The binder covers a patch of the quinol monooxygenase YgiN, from Actinomycetes, where a helix leads through a short loop into a strand. The helix offers mostly polar and charged side chains, the loop two adjacent prolines, and the strand an arginine, a phenylalanine and backbone groups available for hydrogen bonding.

Target sequence: MSFVQVIEFDTQREEDVQRLMDEWRETTAGESTATHTTLTREHGRPGHYVTIVQFPSYEEAMRNSRLPETDEMSRRMQELCDGPPRFLDLDVIRDEDL

The binder is a nanobody (VHH), numbered sequentially along the chain rather than by an antibody convention.

Starting sequence: QLQLVESGGGLVQAGGSLRLSCTASGSVYNEGWFRQGPGKEREFVASIYVETGRTYYVDSVKGRFTISRDNAKNTLYLQMNSLKSEDTAVYYCAALALDPRSGRAHWGKGTRVTVSS

Folding the sequences together gives this model.
């Protein structure tokens, strides 16, 4: 079953967040188990963002989280946020092209 | 209306130790400590995820500070060892309420830590 992690966070430093995501992508190339990422800004809620990350399974998501590069990215990410982020760990039970 | 009350701040000599506490009035999801030094912006110090126990630290405090939680008392701790003058700041507790509809972090009023040389 594929797996999705949703990460909600507040920041005034969106540009720094995007740079950090670029760095993570570069440093984990070939080792990261993430298959897709989407960074969004909540419409009508300044400073609030949602990242959606797709993985092949929960186990692959946990393998990714144990990578040194991902752990370092998570640490640096928290330095950019106004408070702790929220994580939703979601099993995909339906996924369709329309 | 989640409320957070910090305590444990004070004056301490460099090399000393101090333990901060933060008691929450309701169920929390994730918690952390932030600090604001004189003339500086507020910065992340440490966080703990309540369900997993996973912790994160800013590099400057790693190995010296320990974040922990007493679930029975709904209280977050920050054990600060080997304190340096650079650790002087107002320390804030921040938490997300368990109810996701609240959206934004809740903040305490802060507790002051002064590290003298």
């Amino acid at each position: 079953m594929s797996f999705v992690q949703v990460i909600e966070f507040d920041t005034q430093r969106e540009e720094d967040v995007q740079r950090l995501m670029d760095e993570w992508r570069e440093t984990t190339a070939g080792e990261s188990t993430a298959t897709h990422t989407t960074l969004t800004r909540e419409h009508g809620r300044p400073g609030h963002y949602v990242t959606i990350v797709q993985f092949p399974s929960y186990e692959e998501a946990m393998r990714n989280s144990r990578l040194p590069e991902t752990d370092e990215m998570s640490r640096r990410m928290q330095e950019l946020c106004d408070g702790p982020p929220r994580f939703l760990d979601l099993d995909v039970i339906r996924d369709e092209d329309l | 209306q989640l409320q957070l009350v910090e305590s444990g701040g004070g004056l301490v000599q460099a090399g000393g130790s101090l333990r901060l506490s933060c008691t929450a009035s309701g169920s929390v999801y994730n918690e952390g400590w932030f600090r604001q030094g004189p003339g500086k912006e507020r910065e992340f110090v440490a966080s703990i995820y309540v369900e997993t126990g996973r912790t994160y630290y800013v590099d400057s405090v790693k190995g010296r500070f320990t974040i922990s939680r007493d679930n029975a008392k709904n209280t977050l701790y920050l054990q600060m060892n080997s304190l340096k003058s650079e650790d002087t700041a107002v320390y804030y507790c921040a938490a997300l309420a368990l109810d996701p509809r609240s959206g934004r972090a809740h903040w305490g009023k802060g507790t002051r830590v002064t590290v003298s040389s």

All structures and effects on binding described here are computed, not measured. In the starting model, binder Phe44, Ser47, Tyr49, Tyr56, Val58 and Asp59 meet the target helix between Ser74 and Glu79. Binder Tyr29, Asn30, Phe34, Leu96, Ala97, Pro100 and Trp107 follow the target loop and strand from Asp82 to Phe87. Each step makes one mutation in the running best and is judged against it.

If asparagine is introduced in place of Thr52, in the binder's second complementarity-determining region (CDR2), the predicted verdict for binding is improvement. Neither residue makes a lasting contact with the target, so the contacts do not explain the gain. Asn52 is carried forward.

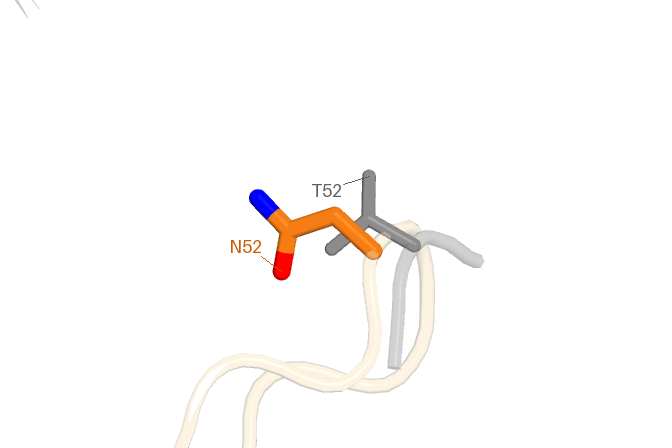
Asparagine in place of binder Thr52, with the old side chain gray and the new one orange; target residues, blue in close-ups, are too distant to be drawn here. Each close-up shows one of several predicted models, with close polar atoms joined by dashes; the description keeps to bonds found in a majority of the models.

Phenylalanine in place of Tyr49, also in CDR2, renders the binder more potent in predicted binding. The tyrosine lies against target Gln78, Pro85 and Phe87 and hydrogen-bonds to Gln78. Phenylalanine gives up that bond but keeps the packing, and binder Trp107 gains contact with target Asp82. A hydroxyl beside a proline and a phenylalanine may cost more to remove from water than its hydrogen bond repays. Phe49 joins the running best.

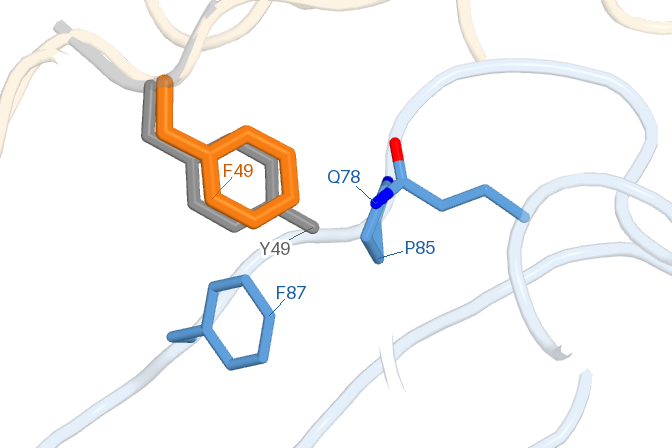
Phenylalanine in place of binder Tyr49, with target Gln78, Pro85 and Phe87.

The likely effect of histidine in place of binder Tyr56, just beyond CDR2, is that computed binding gets much weaker. Tyrosine rests along target Ser74, Arg75 and Gln78 and forms a hydrogen bond with target Asp71. The variant cannot be placed reliably on the target, so its contacts are unknown. Its smaller, more polar ring probably cannot span the same turns of the helix. Tyr56 stays.

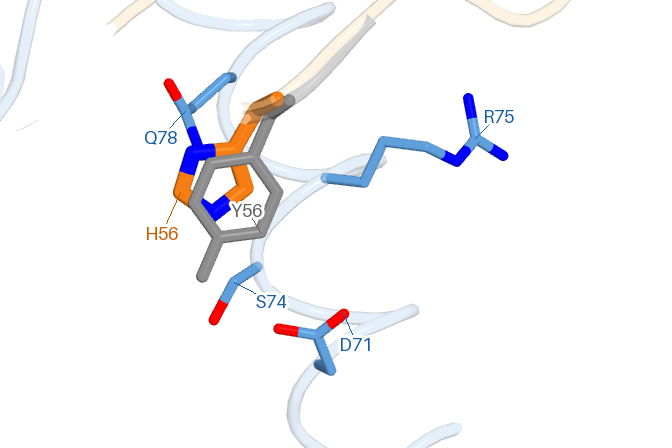
Histidine in place of binder Tyr56, overlaid on the earlier design's pose, with target Asp71, Ser74, Arg75 and Gln78.

The change to glutamine in place of binder Tyr29, in CDR1, seems to hurt predicted binding badly. Both residues hydrogen-bond to the backbone of target Phe87, but glutamine replaces the packing against target Arg86 with a hydrogen bond. Binder Tyr56 also gains packing against target Asp71. An aromatic ring offers arginine a broad surface, which is plausibly worth more here than a polar bond that competes with water. Tyr29 is retained.

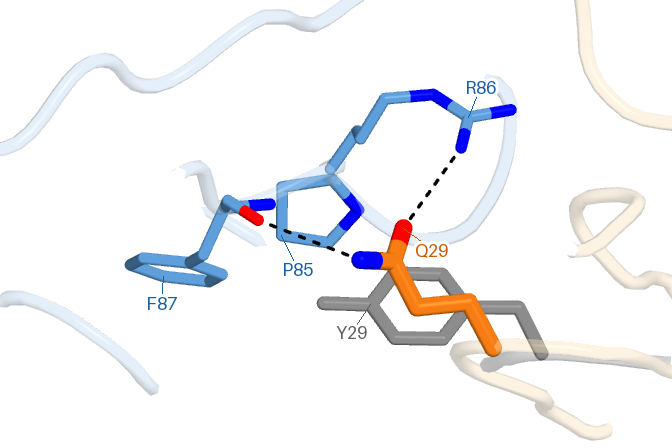
Glutamine in place of binder Tyr29, with target Pro85, Arg86 and Phe87.

If aspartate is introduced in place of binder Ser102, in CDR3, binding is predicted to improve. Serine has no persistent partner on the target, and aspartate only grazes target Arg86. Elsewhere, binder Arg104 no longer sits near the like-charged target Arg45, and binder Trp107 loses its contact with target Asp82. The benefit may be electrostatic, with a negative charge added near an arginine and a repulsion relieved, although no salt bridge appears at this position. Asp102 is carried forward with Asn52 and Phe49.

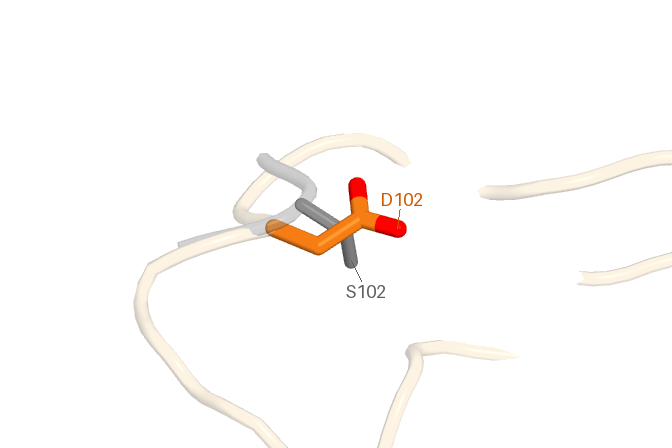
Aspartate in place of binder Ser102, with no target residue near enough to be drawn.

Tyrosine in place of Asn30, in CDR1, renders the binder far less potent in modelled binding. Asparagine sits against target Pro84 and hydrogen-bonds to the backbone of Pro85. Tyrosine touches both prolines but bonds to target Gln78 instead. Binder Phe34 and Arg42 gain contacts with the target loop, while binder Tyr29 loses its packing with target Arg86, and binder Phe49 parts from target Gln78 and Pro85. The larger side chain appears to sacrifice a backbone bond and displace its neighbours. The mutation is dropped.

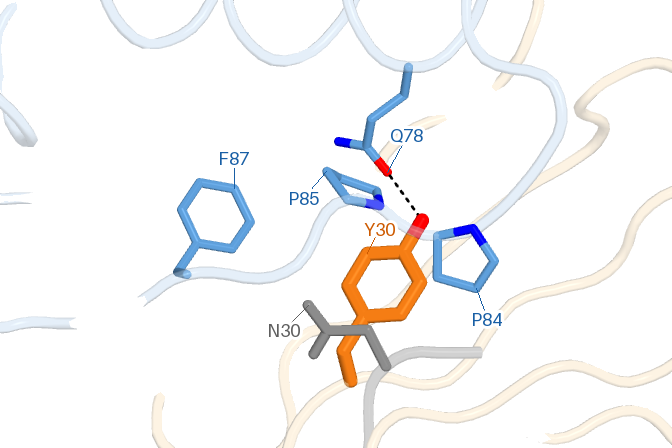
Tyrosine in place of binder Asn30, with target Gln78, Pro84, Pro85 and Phe87.

The expected effect of serine in place of binder Leu96, in CDR3, is that binding gets much weaker. Leucine nestles against target Pro84, Pro85 and Arg86, which serine scarcely reaches. Binder Tyr29, Ala94 and Leu98 pick up contacts on the loop and strand, but binder Phe49 loses target Pro85 and binder Val58 loses target Glu79. The short polar side chain probably leaves unfilled a space that leucine fits closely. The running best is unchanged.

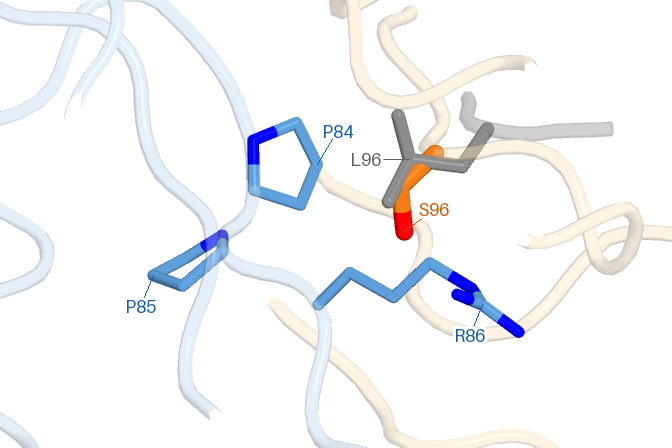
Serine in place of binder Leu96, with target Pro84, Pro85 and Arg86.

The change to serine in place of binder Arg101, in CDR3, seems to do essentially nothing to predicted binding. Neither side chain engages the target consistently, which may be why removing a long, positively charged residue matters so little. The running best keeps Arg101.

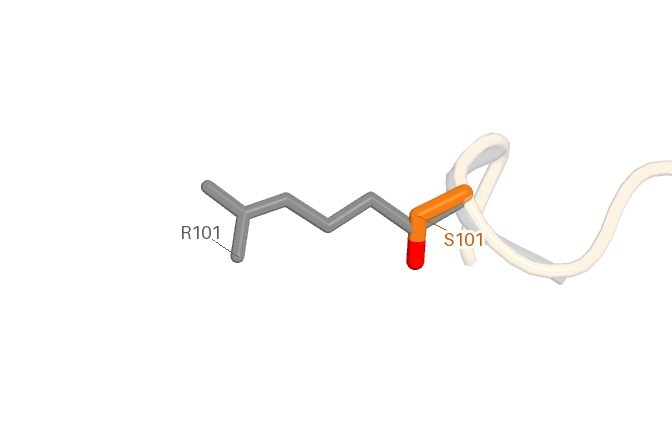
Serine in place of binder Arg101, with no target residue close enough to be shown.

If glutamine is introduced in place of binder Leu96, the computed verdict for binding is severe impairment. Glutamine keeps contact with target Pro84, Pro85 and Arg86 and adds a hydrogen bond to the Pro84 backbone. Binder Phe34, Ala94 and Pro100 also gain contacts, and binder Glu51 is no longer near the like-charged target Asp89. However, binder Phe49 comes away from target Gln78 and Pro85. The gains apparently do not offset that loss and the cost of holding a polar amide against proline rings. Leu96 stays.

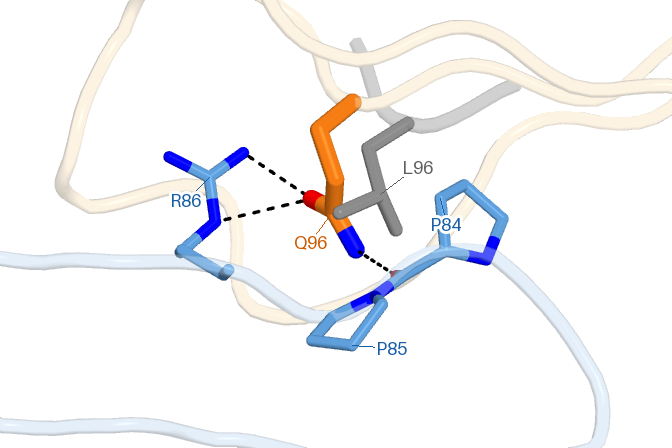
Glutamine in place of binder Leu96, with target Pro84, Pro85 and Arg86.

Glutamate in place of Gly103, in CDR3, renders the binder neither appreciably more nor less potent in predicted binding. Glycine only brushes target Arg45, whereas glutamate forms a salt bridge with it but also approaches the like-charged target Glu42. Binder Trp107 regains contact with target Asp82. Attraction and repulsion may roughly cancel on this patch of mixed charge. The mutation is not kept.

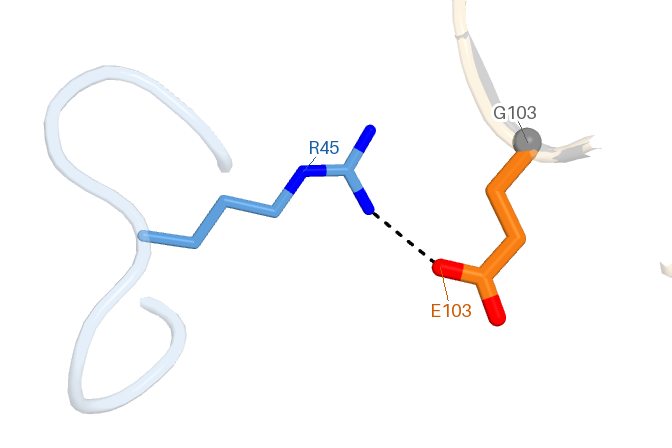
Glutamate in place of binder Gly103, with target Arg45.

The likely effect of methionine in place of binder Glu31, at the end of CDR1, is that modelled binding stays about the same. Both residues make only glancing contact with target Pro84, and binder Trp107 again picks up target Asp82. The position seems too marginal to the interface for a hydrophobic side chain to offer an advantage over a charged one. Glu31 remains.

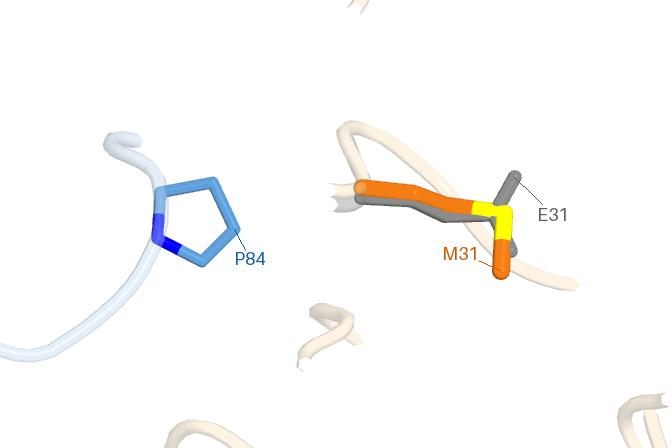
Methionine in place of binder Glu31, with target Pro84.

The change to phenylalanine in place of binder Leu96 is predicted to hurt binding greatly. The ring meets target Pro84, Pro85 and Arg86, as leucine does, but the surrounding contacts shift. Binder Phe34 and Ala94 reach target Pro84, and binder Arg54 reaches target Arg66. Meanwhile, binder Asn30, Phe49 and Tyr56 lose their packing against target Pro84, Pro85 and Gln78, respectively. Hydrophobicity alone appears insufficient, since a larger, flat side chain may unseat the residues around it. Leucine is retained.

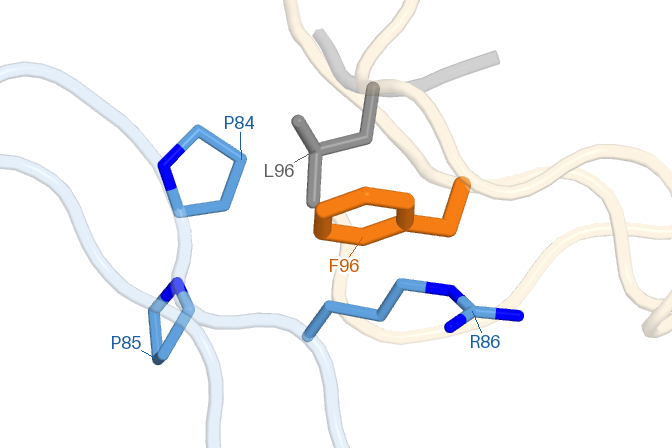
Phenylalanine in place of binder Leu96, with target Pro84, Pro85 and Arg86.

If glutamine is introduced in place of binder Asn30, the prediction is a large loss of binding. This step yields no dependable arrangement of the complex, so the new contacts cannot be read. Glutamine has the same amide on a chain one methylene longer, which suggests that asparagine's reach matters for lying against target Pro84 while bonding to the Pro85 backbone. That reading also fits the result with tyrosine. Asn30 stays.

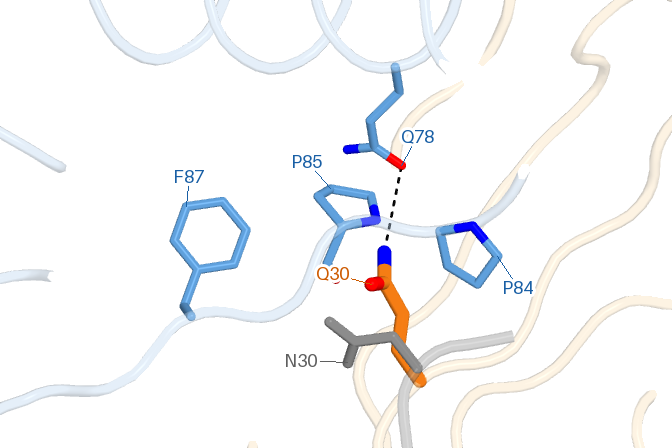
Glutamine in place of binder Asn30, superimposed on the earlier design's pose, with target Gln78, Pro84, Pro85 and Phe87.

Glutamate in place of Leu96 renders the binder far less potent in computed binding. How this variant sits on the target is uncertain. Although target Arg86 might seem a natural partner for a carboxylate, leucine also covers target Pro84 and Pro85, whose rings would probably offer a buried charge little compensation for lost water. The mutation is discarded.

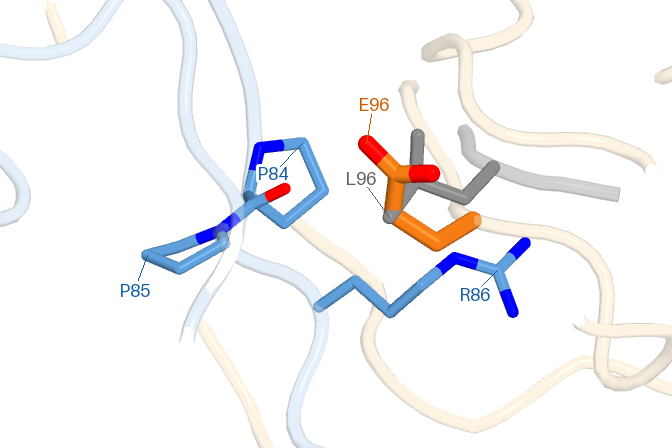
Glutamate in place of binder Leu96, laid onto the earlier design's pose, with target Pro84, Pro85 and Arg86.

The expected effect of tyrosine in place of binder Phe49, restoring the starting residue, is that binding gets much weaker. The hydrogen bond to target Gln78 returns, and packing against target Gln78, Pro85 and Phe87 persists. The direction agrees with the earlier step at this position and again suggests a penalty for the hydroxyl. The loss is larger than the earlier gain, a difference the contacts do not explain. Phe49 is kept.

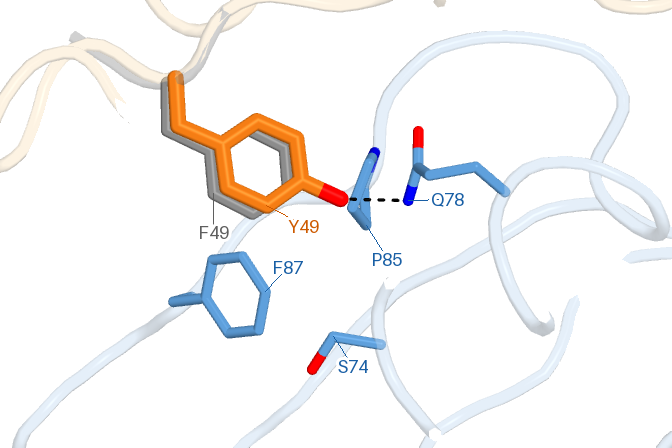
Tyrosine in place of binder Phe49, with target Ser74, Gln78, Pro85 and Phe87.

The change to histidine in place of binder Phe49 seems to hurt modelled binding severely. Whereas phenylalanine lies against target Gln78, Pro85 and Phe87, the variant has no well-defined placement. Histidine, like tyrosine, brings polar atoms to the ring, so both results suggest that this site prefers a wholly nonpolar one. The running best stands.

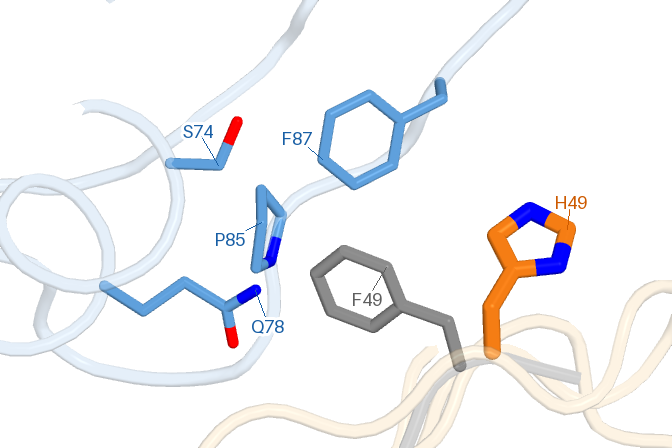
Histidine in place of binder Phe49, overlaid on the earlier design's pose, with target Ser74, Gln78, Pro85 and Phe87.

The best design overall carries phenylalanine in place of Tyr49, asparagine in place of Thr52 and aspartate in place of Ser102. It is predicted to bind far better than the starting design, and its interface is modelled with moderate confidence.

Final sequence: QLQLVESGGGLVQAGGSLRLSCTASGSVYNEGWFRQGPGKEREFVASIFVENGRTYYVDSVKGRFTISRDNAKNTLYLQMNSLKSEDTAVYYCAALALDPRDGRAHWGKGTRVTVSS

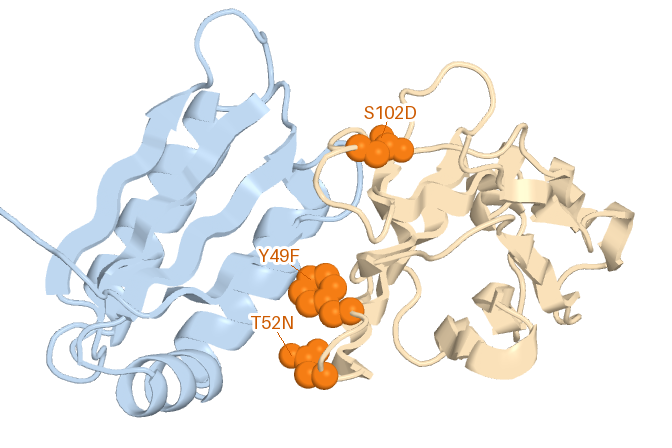
The whole final complex, with the target pale blue, the binder pale orange and the side chains that differ from the start shown as orange spheres.

The predictions favor a binder that fits closely around target Pro84 to Phe87 while lying along the neighbouring helix. On the binder, this calls for an aromatic Tyr29 against target Arg86, a short amide at Asn30 to bond with the target Pro85 backbone, and a medium-sized aliphatic Leu96 over the prolines. It also calls for a nonpolar ring at binder Phe49, among target Gln78, Pro85 and Phe87, and for the long, hydroxyl-tipped ring of binder Tyr56 along the helix. Binder Phe34, Phe44, Ser47, Val58 and Trp107 add contacts, and binder Arg54 and Asp59 form salt bridges with target Asp71 and Arg75, respectively, but none of these positions is tested by mutation.

At the binder's periphery, the predictions favor Asp102, possibly for its charge, and Asn52, for no evident reason, and they are indifferent to the mutations tried at positions 31, 101 and 103. They disfavor polar rings at binder position 49, longer side chains at 30, glutamine at 29, histidine at 56, and small, polar, charged or aromatic replacements at 96. In the centre of this interface, they consistently prefer a side chain of fitting size and polarity to one that merely offers a new hydrogen bond.